The target was the IIA component of a glucose-subfamily phosphotransferase system from Enterococcus. Its site was a hydrophobic patch of methionine, phenylalanine, valine and leucine, bordered by polar residues, and the binder was a nanobody.

Target sequence: MFHFFKKKNIEIYSPVKGEVIELAEVNDPVFSQKMMGEGFAVIPSDSIVYSPVAGTIKSIFPTNHAISIHSSHGLDVLLHVGIDTVTLKGKGLYPKVTVGQKVAIDDELLTMDVQYLKEQEKENTIIVVFPEVKDKSYSIFTGFKEPGEKVMAIQ

Starting nanobody: EVQLVESGGGVVQPGGSLRLSCAASGSISGINMVAWYRQAPGKQRELVALIFIGFGAGSADSVKGRFTISRVNAKDTVYLQMNSLRPEDTALYYCYMQQANREPANDYWGQGTLVTVSS

Folding the sequences together gives this model.
């Protein structure tokens, strides 16, 4: 009889170069109080945002500030760009994907005009949440990450 | 100007249920988020439940598993199903809708509907 000491975890990767922080540190109660589920955030050092999972693009919000993905593991993922960025009406946020498109880890999802966001006094924090992960075990690996580095493991 | 009108509040015993409704007096295009807030006497207004349009819904831990927000897309009508009510749920409940396709974006608030949970 062979052994199984660990079931396969769902691995989630950093969508952007920057500092991975816990949701509690996000300056938005919807996310910091985990109303949309567990997850993490990244304070970005770069303007290119990549997919944190393999999956299919489920929706792109009309103002480009959020993208939802149905992951290949069956979890829905919300990637939210910035804080209060809905008020930009899509300016400064440029999707590289379309609804129904299949994406892999490190496929580009969108680019940010970081200077424009700064001029509009918007935090550009990238928020990744999983509405279905409220009662599951998971790990978050904080600190500086490159895109494609593991940030979260969901059991 | 478009107005949000809540209804369905009232007096109910602990463990009971109520369903709140929120209707807009006209069409609101480009809604990004709909939500219910509540304010108990002497407390600050707090977010209870929300829907990000096109993605999904969330709720505060204090009401998780008891309250469900829903929306009828074609009519801009939002509901809050409130089950297993407790005295601490007593509050004035407000409907909120965020319109994102204008500059500046608009926030729409209802006048509130009172929910009283008491034996």
């Amino acid at each position: 009889m062979f052994h199984f000491f660990k079931k396969k975890n769902i691995e989630i990767y950093s969508p952007v170069k920057g500092e991975v922080i816990e949701l509690a540190e996000v300056n938005d109660p919807v996310f910091s109080q985990k109303m949309m589920g567990e997850g993490f955030a990244v304070i970005p050092s770069d303007s290119i945002v990549y997919s944190p999972v393999a999956g299919t693009i489920k929706s792109i919000f009309p103002t480009n500030h959020a993208i939802s993905i149905h992951s290949s593991h069956g979890l829905d993922v919300l990637l939210h760009v910035g804080i209060d960025t809905v008020t930009l009406k899509g300016k400064g946020l440029y999707p590289k994907v379309t609804v129904g498109q299949k994406v892999a880890i490190d496929d580009e999802l969108l680019t940010m005009d970081v200077q424009y966001l700064k001029e509009q006094e918007k935090e550009n924090t990238i928020i990744v949440v999983f509405p279905e992960v409220k009662d599951k075990s998971y790990s978050i690996f904080t600190g500086f990450k490159e895109p494609g580095e593991k940030v979260m493991a969901i059991q | 100007e478009v107005q949000l009108v809540e209804s369905g509040g009232g007096v109910v015993q602990p463990g009971g249920s109520l369903r709140l409704s929120c209707a807009a007096s006209g069409s609101i295009s480009g809604i990004n988020m709909v939500a219910w807030y509540r304010q108990a006497p002497g407390k600050q207004r707090e977010l209870v439940a929300l829907i990000f349009i096109g993605f999904g819904a969330g709720s505060a831990d204090s009401v998780k598993g008891r309250f469900t927000i829903s929306r009828v897309n074609a009519k801009d009508t939002v509901y809050l199903q409130m089950n297993s009510l407790r005295p601490e749920d007593t509050a004035l409940y407000y409907c909120y809708m965020q319109q994102a396709n204008r500059e500046p974006a608009n926030d729409y608030w209802g006048q509130g509907t009172l929910v009283t949970v008491s034996s």

Nothing here was measured: the structures were predicted, and every outcome was inferred from them. Numbering is sequential along each chain rather than by an antibody scheme.

At the start, CDR2 supplied most of the contact, with L50, F52 and F55 covering the surface around target M36 and F61. Framework L47 lay against target M35, and binder N32 and A100 against target V86.

## Mutant 1: F52E

In CDR2, F52 rested on target V30, F31, M36 and F61. With glutamate there, the nanobody came out behind the starting design in the prediction. It could not be placed reliably on the target, plausibly because burying a charge among nonpolar side chains is costly.

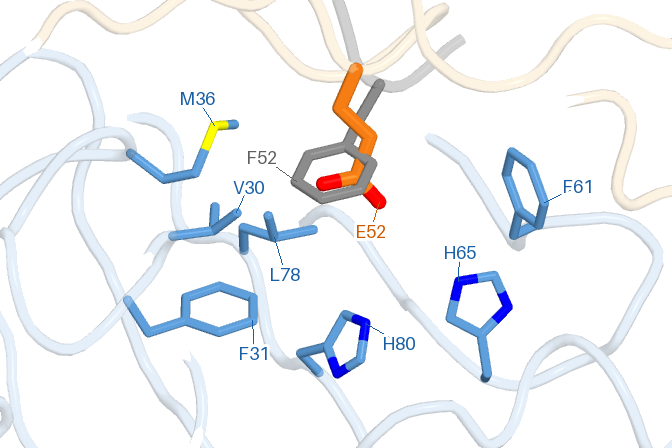
F52E near target V30, F31, M36 and F61, with the old side chain gray, the new one orange and target residues blue. The close-ups each come from a single predicted structure, whose polar contacts are dashed; the text goes by what most predictions agree on, which may be fewer bonds.

## Mutant 2: A105V

A105, in CDR3, only grazed target T87. Valine made binding more likely, by the model, and this mutant became the baseline. The larger side chain reached target K89, while binder R102 gained hydrogen bonds to target N64 and the backbone of P62. The extra bulk may have helped seat the loop.

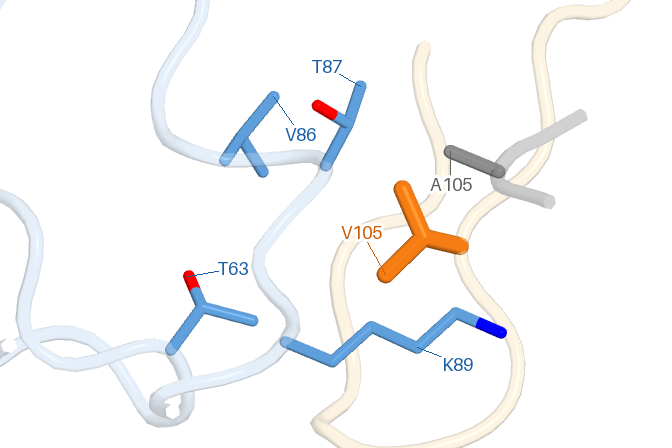
A105V beside target T87 and K89.

## Mutant 3: F52I, F55W and P104R

In the baseline, F52 contacted target M36, F61 and L78, and F55 covered target M36, S68, V77, L78 and P131. P104, in CDR3, had no lasting contact. The mutant came out far ahead in the prediction, and all three edits were carried forward.

I52 retained target M36 and F61, W55 exchanged target M36 for D76, and R104 brushed target K89. Binder V105 gained target T87, although binder K64 sat near the like-charged target K134. The broader indole may have covered the strands better, but no edit could be credited individually.

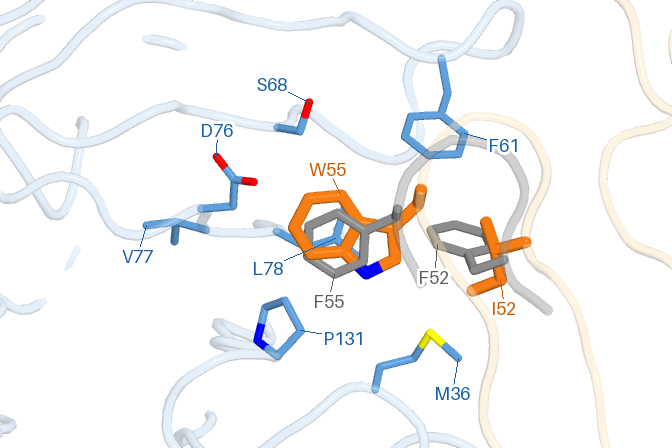
F52I and F55W with target M36, F61, D76, L78 and P131.

## Mutant 4: I52G

I52 lay against target M36 and F61. Removing its side chain left the nanobody less likely to bind, by the model, so isoleucine stayed. Glycine held no contact, and although binder N32 and W55 picked up those two target residues, they apparently could not replace nonpolar bulk at this position.

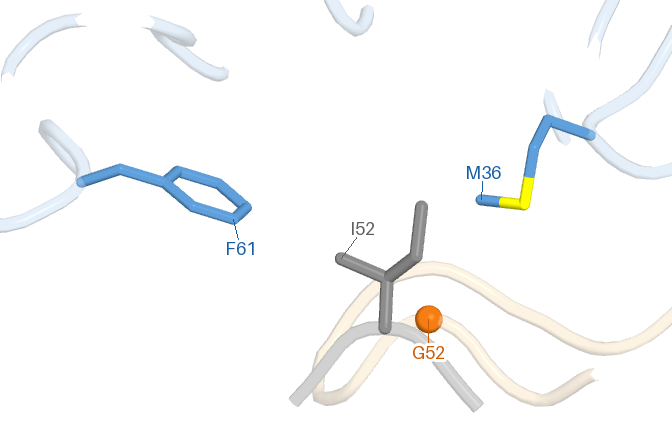
I52G opposite target M36 and F61.

## Mutant 5: M33R

M33, in CDR1, made no consistent contact with the target. The arginine mutant came out ahead in the prediction and became the baseline. R33 itself only skimmed target V30. In the framework, D61 packed against target Q33, and K64 left target K134 and hydrogen-bonded to the Q33 backbone. The benefit may therefore have been indirect, including relief of charge repulsion.

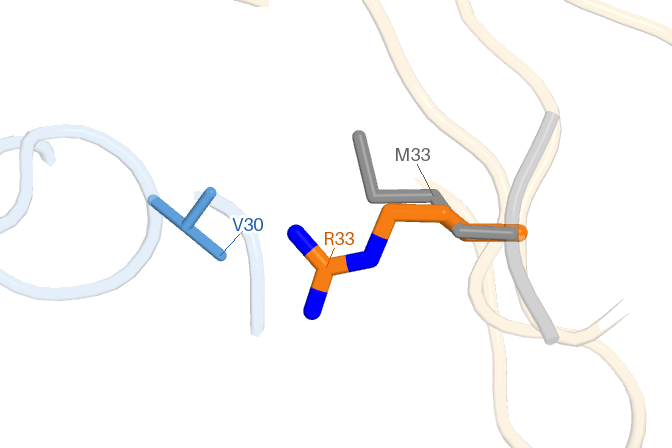
M33R near target V30.

## Mutant 6: L50Y

L50, in CDR2, sat on target V30, M35 and M36. Tyrosine fell far behind in the prediction and was dropped. It kept both methionines and hydrogen-bonded to their backbones, but lost V30, while binder D61 and K64 lost their hold on target Q33. The ring was probably too large to fit without displacing the framework.

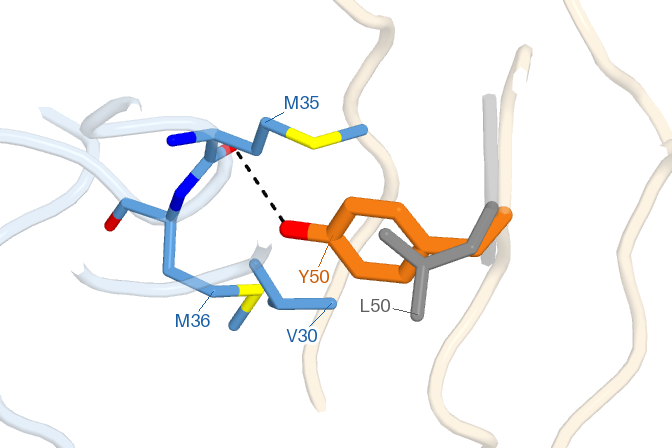
L50Y against target V30, M35 and M36.

## Mutant 7: A57S

A57, also in CDR2, lightly touched target M35, M36 and K134. Serine came out about level in the prediction, and the baseline stood. S57 still grazed both methionines, suggesting room for a small hydroxyl but little use for one.

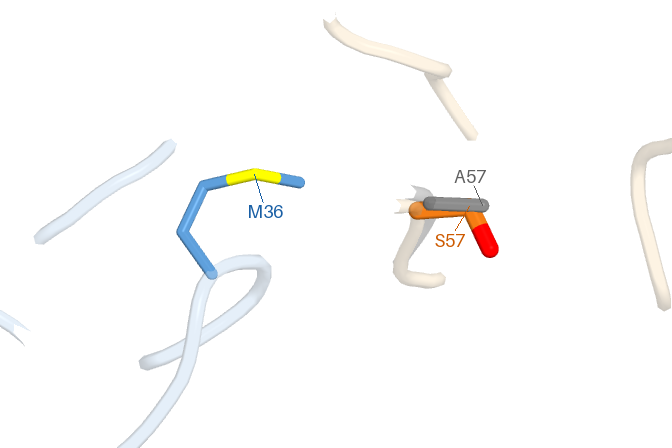
A57S beside target M36.

## Mutant 8: W55F, A100K and R102K

W55 spanned target S68, D76, V77, L78 and P131. In CDR3, A100 brushed target T63 and V86, and R102 hydrogen-bonded to target P62 and N64. By the model, this mutant was far less likely to bind, and it was discarded.

No dependable binding arrangement emerged. A smaller ring, a crowded lysine at 100 or the loss of arginine's hydrogen bonds could each have contributed.

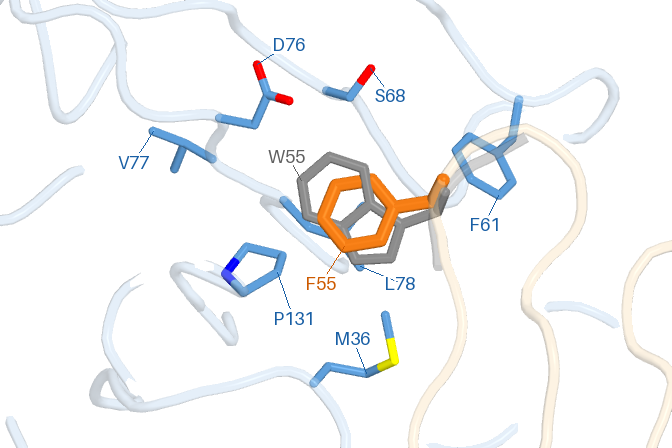
W55F with target S68, D76, V77, L78 and P131.

## Mutant 9: N101S

N101, in CDR3, made glancing contact with target T63 and K89. The prediction hardly moved with serine, so asparagine remained. S101 touched the same pair just as lightly, which suggested that the amide contributed little.

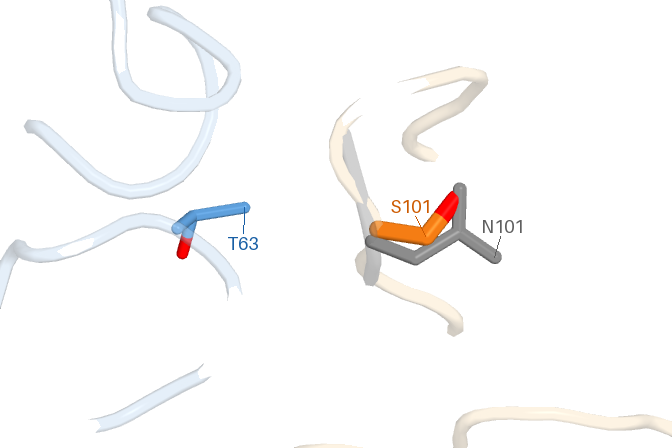
N101S near target T63.

## Mutant 10: I28L, A57S and R104S

I28, in CDR1, had no stable contact, A57 skimmed target M35, M36 and K134, and R104 grazed target K89. The mutant was about as likely to bind as the baseline, by the model, and was not kept. L28 still had no partner, S57 brushed the methionines and S104 brushed K89. All three positions seemed peripheral.

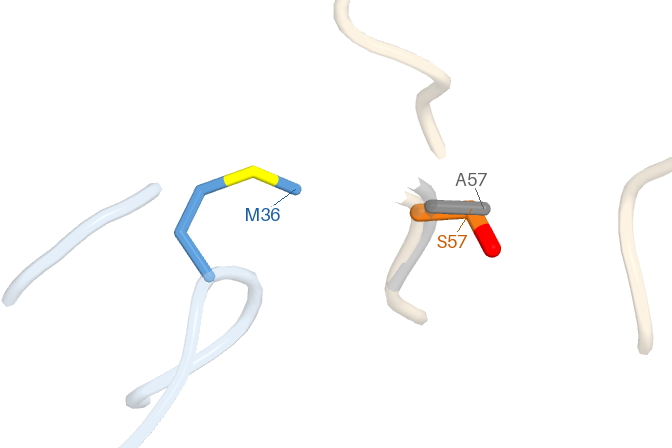
A57S, one of this mutant's edits, next to target M36.

## Mutant 11: W55S

W55 lay across target S68, D76, V77, L78 and P131. Serine came out behind in the prediction, and tryptophan was retained. Of those contacts S55 kept only L78, and binder D61 and K64 let go of target Q33. A broad ring here probably helped steady the wider interface.

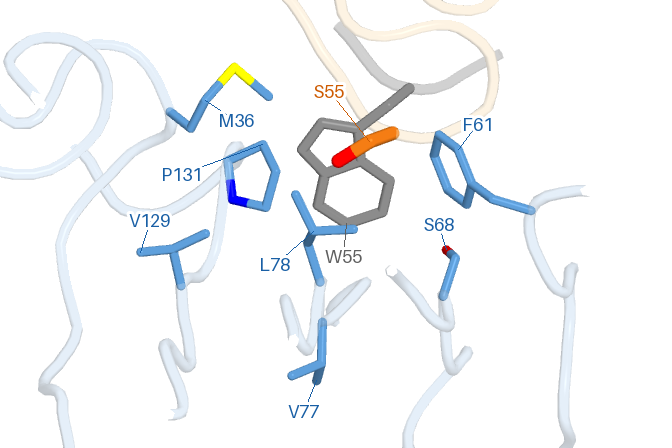
W55S over target S68, V77, L78 and P131.

## Mutant 12: A100P, N101L and R104I

These CDR3 residues all made light contacts: A100 with target T63 and V86, N101 with T63 and K89, and R104 with K89. Together the edits put the mutant far behind in the prediction, and none was kept.

The new side chains still only grazed the target, but binder I52 lost target F61, and W55 traded target D76 and V77 for F61. Proline or the added hydrophobic residues may have reshaped CDR3 and shifted CDR2, though their effects could not be separated.

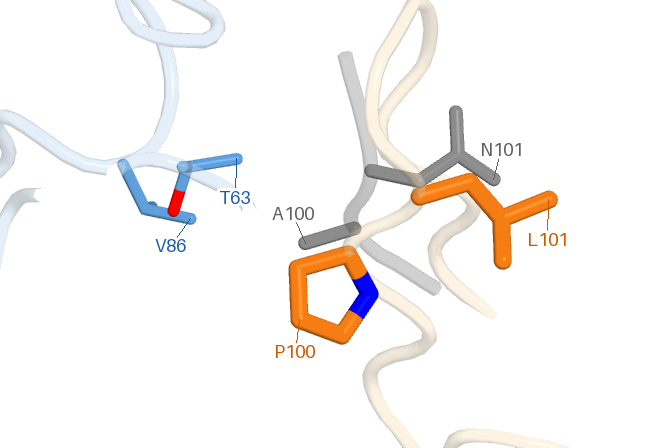
A100P and N101L near target T63 and V86.

## Mutant 13: A57L, G58L and N101S

In CDR2, A57 and G58 skimmed target M35 and M36, with A57 also near target K134. N101 brushed target T63 and K89. Binding became far less likely, by the model, leaving the baseline unchanged.

L57 found no steady partner and S101 kept its light contacts. L58 pressed on target M36, while binder L50 lost both methionines and D61 lost its hydrogen bond to target Q33. Since N101S alone had been neutral, crowding by one or both new leucines was the likely cause.

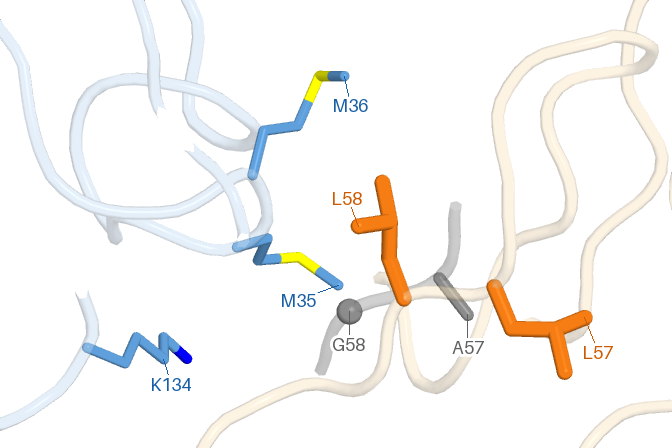
A57L and G58L beside target M35, M36 and K134.

## Mutant 14: N101D

N101 sat just within reach of target T63 and K89. Aspartate finished roughly even with the baseline in the prediction and was not adopted. Its contacts stayed faint, with no salt bridge to K89, perhaps because the charges were too far apart or too exposed.

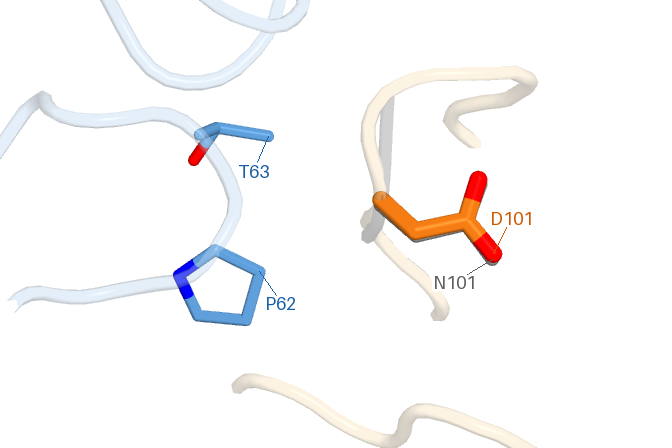
N101D near target P62 and T63.

## Mutant 15: G58Y

G58 made only slight contact with target M35 and M36. With tyrosine, the mutant came out far behind in the prediction and was set aside. Y58 packed against both methionines and target P131, but binder L50 lost target M36, and D61 lost target Q33. As with leucine here, added bulk seemed to displace more useful contacts.

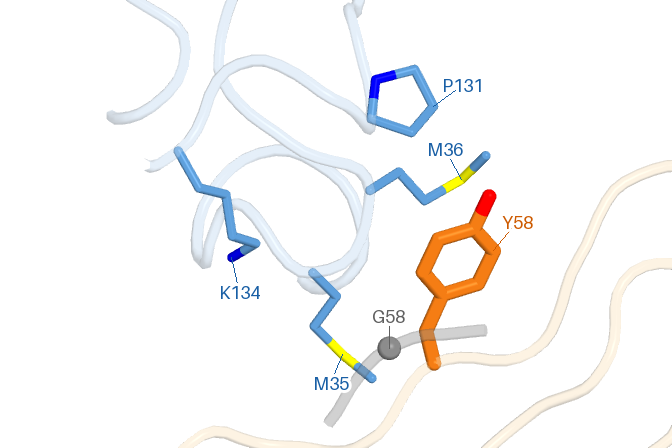
G58Y among target M35, M36, P131 and K134.

## The final design and what the target favored

The best design was mutant 5, carrying M33R, F52I, F55W, P104R and A105V. It came out far ahead of the start in the prediction, with a confidently modelled interface.

Final nanobody: EVQLVESGGGVVQPGGSLRLSCAASGSISGINRVAWYRQAPGKQRELVALIIIGWGAGSADSVKGRFTISRVNAKDTVYLQMNSLRPEDTALYYCYMQQANRERVNDYWGQGTLVTVSS

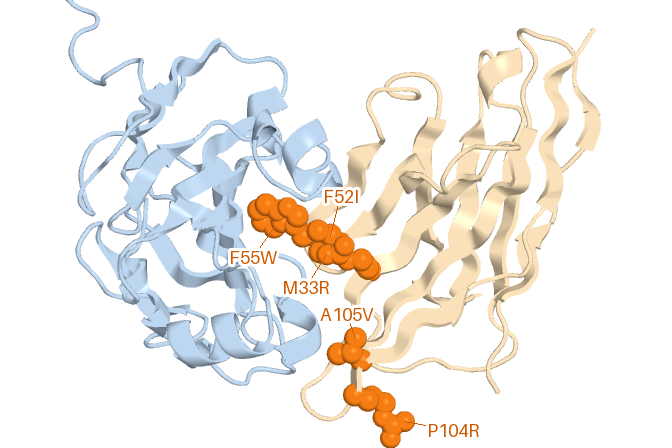
The final complex, with the target pale blue, the binder pale orange and side chains that differ from the start as orange spheres.

The predictions favored a closely fitted hydrophobic core on CDR2. This meant leucine at 50 on target V30, M35 and M36, nonpolar bulk such as isoleucine at 52 on target M36 and F61, and a broad aromatic such as tryptophan at 55 across the strands around target L78. In the framework, L47 covered target M35 while D61 and K64 held target Q33, an arrangement apparently helped by arginine at binder position 33. In CDR3, valine at 105 packed against target T87 and K89, and R102 supplied hydrogen bonds to target P62 and N64.

Binder positions 28, 57, 101 and 104 tolerated some substitutions without predicted gain. The predictions argued against glutamate or glycine at 52, serine at 55, tyrosine at 50 and bulk at 58, as well as both combinations that replaced A100. New contacts were a poor trade when they cost the binder its grip on target Q33 and disturbed its L50 packing.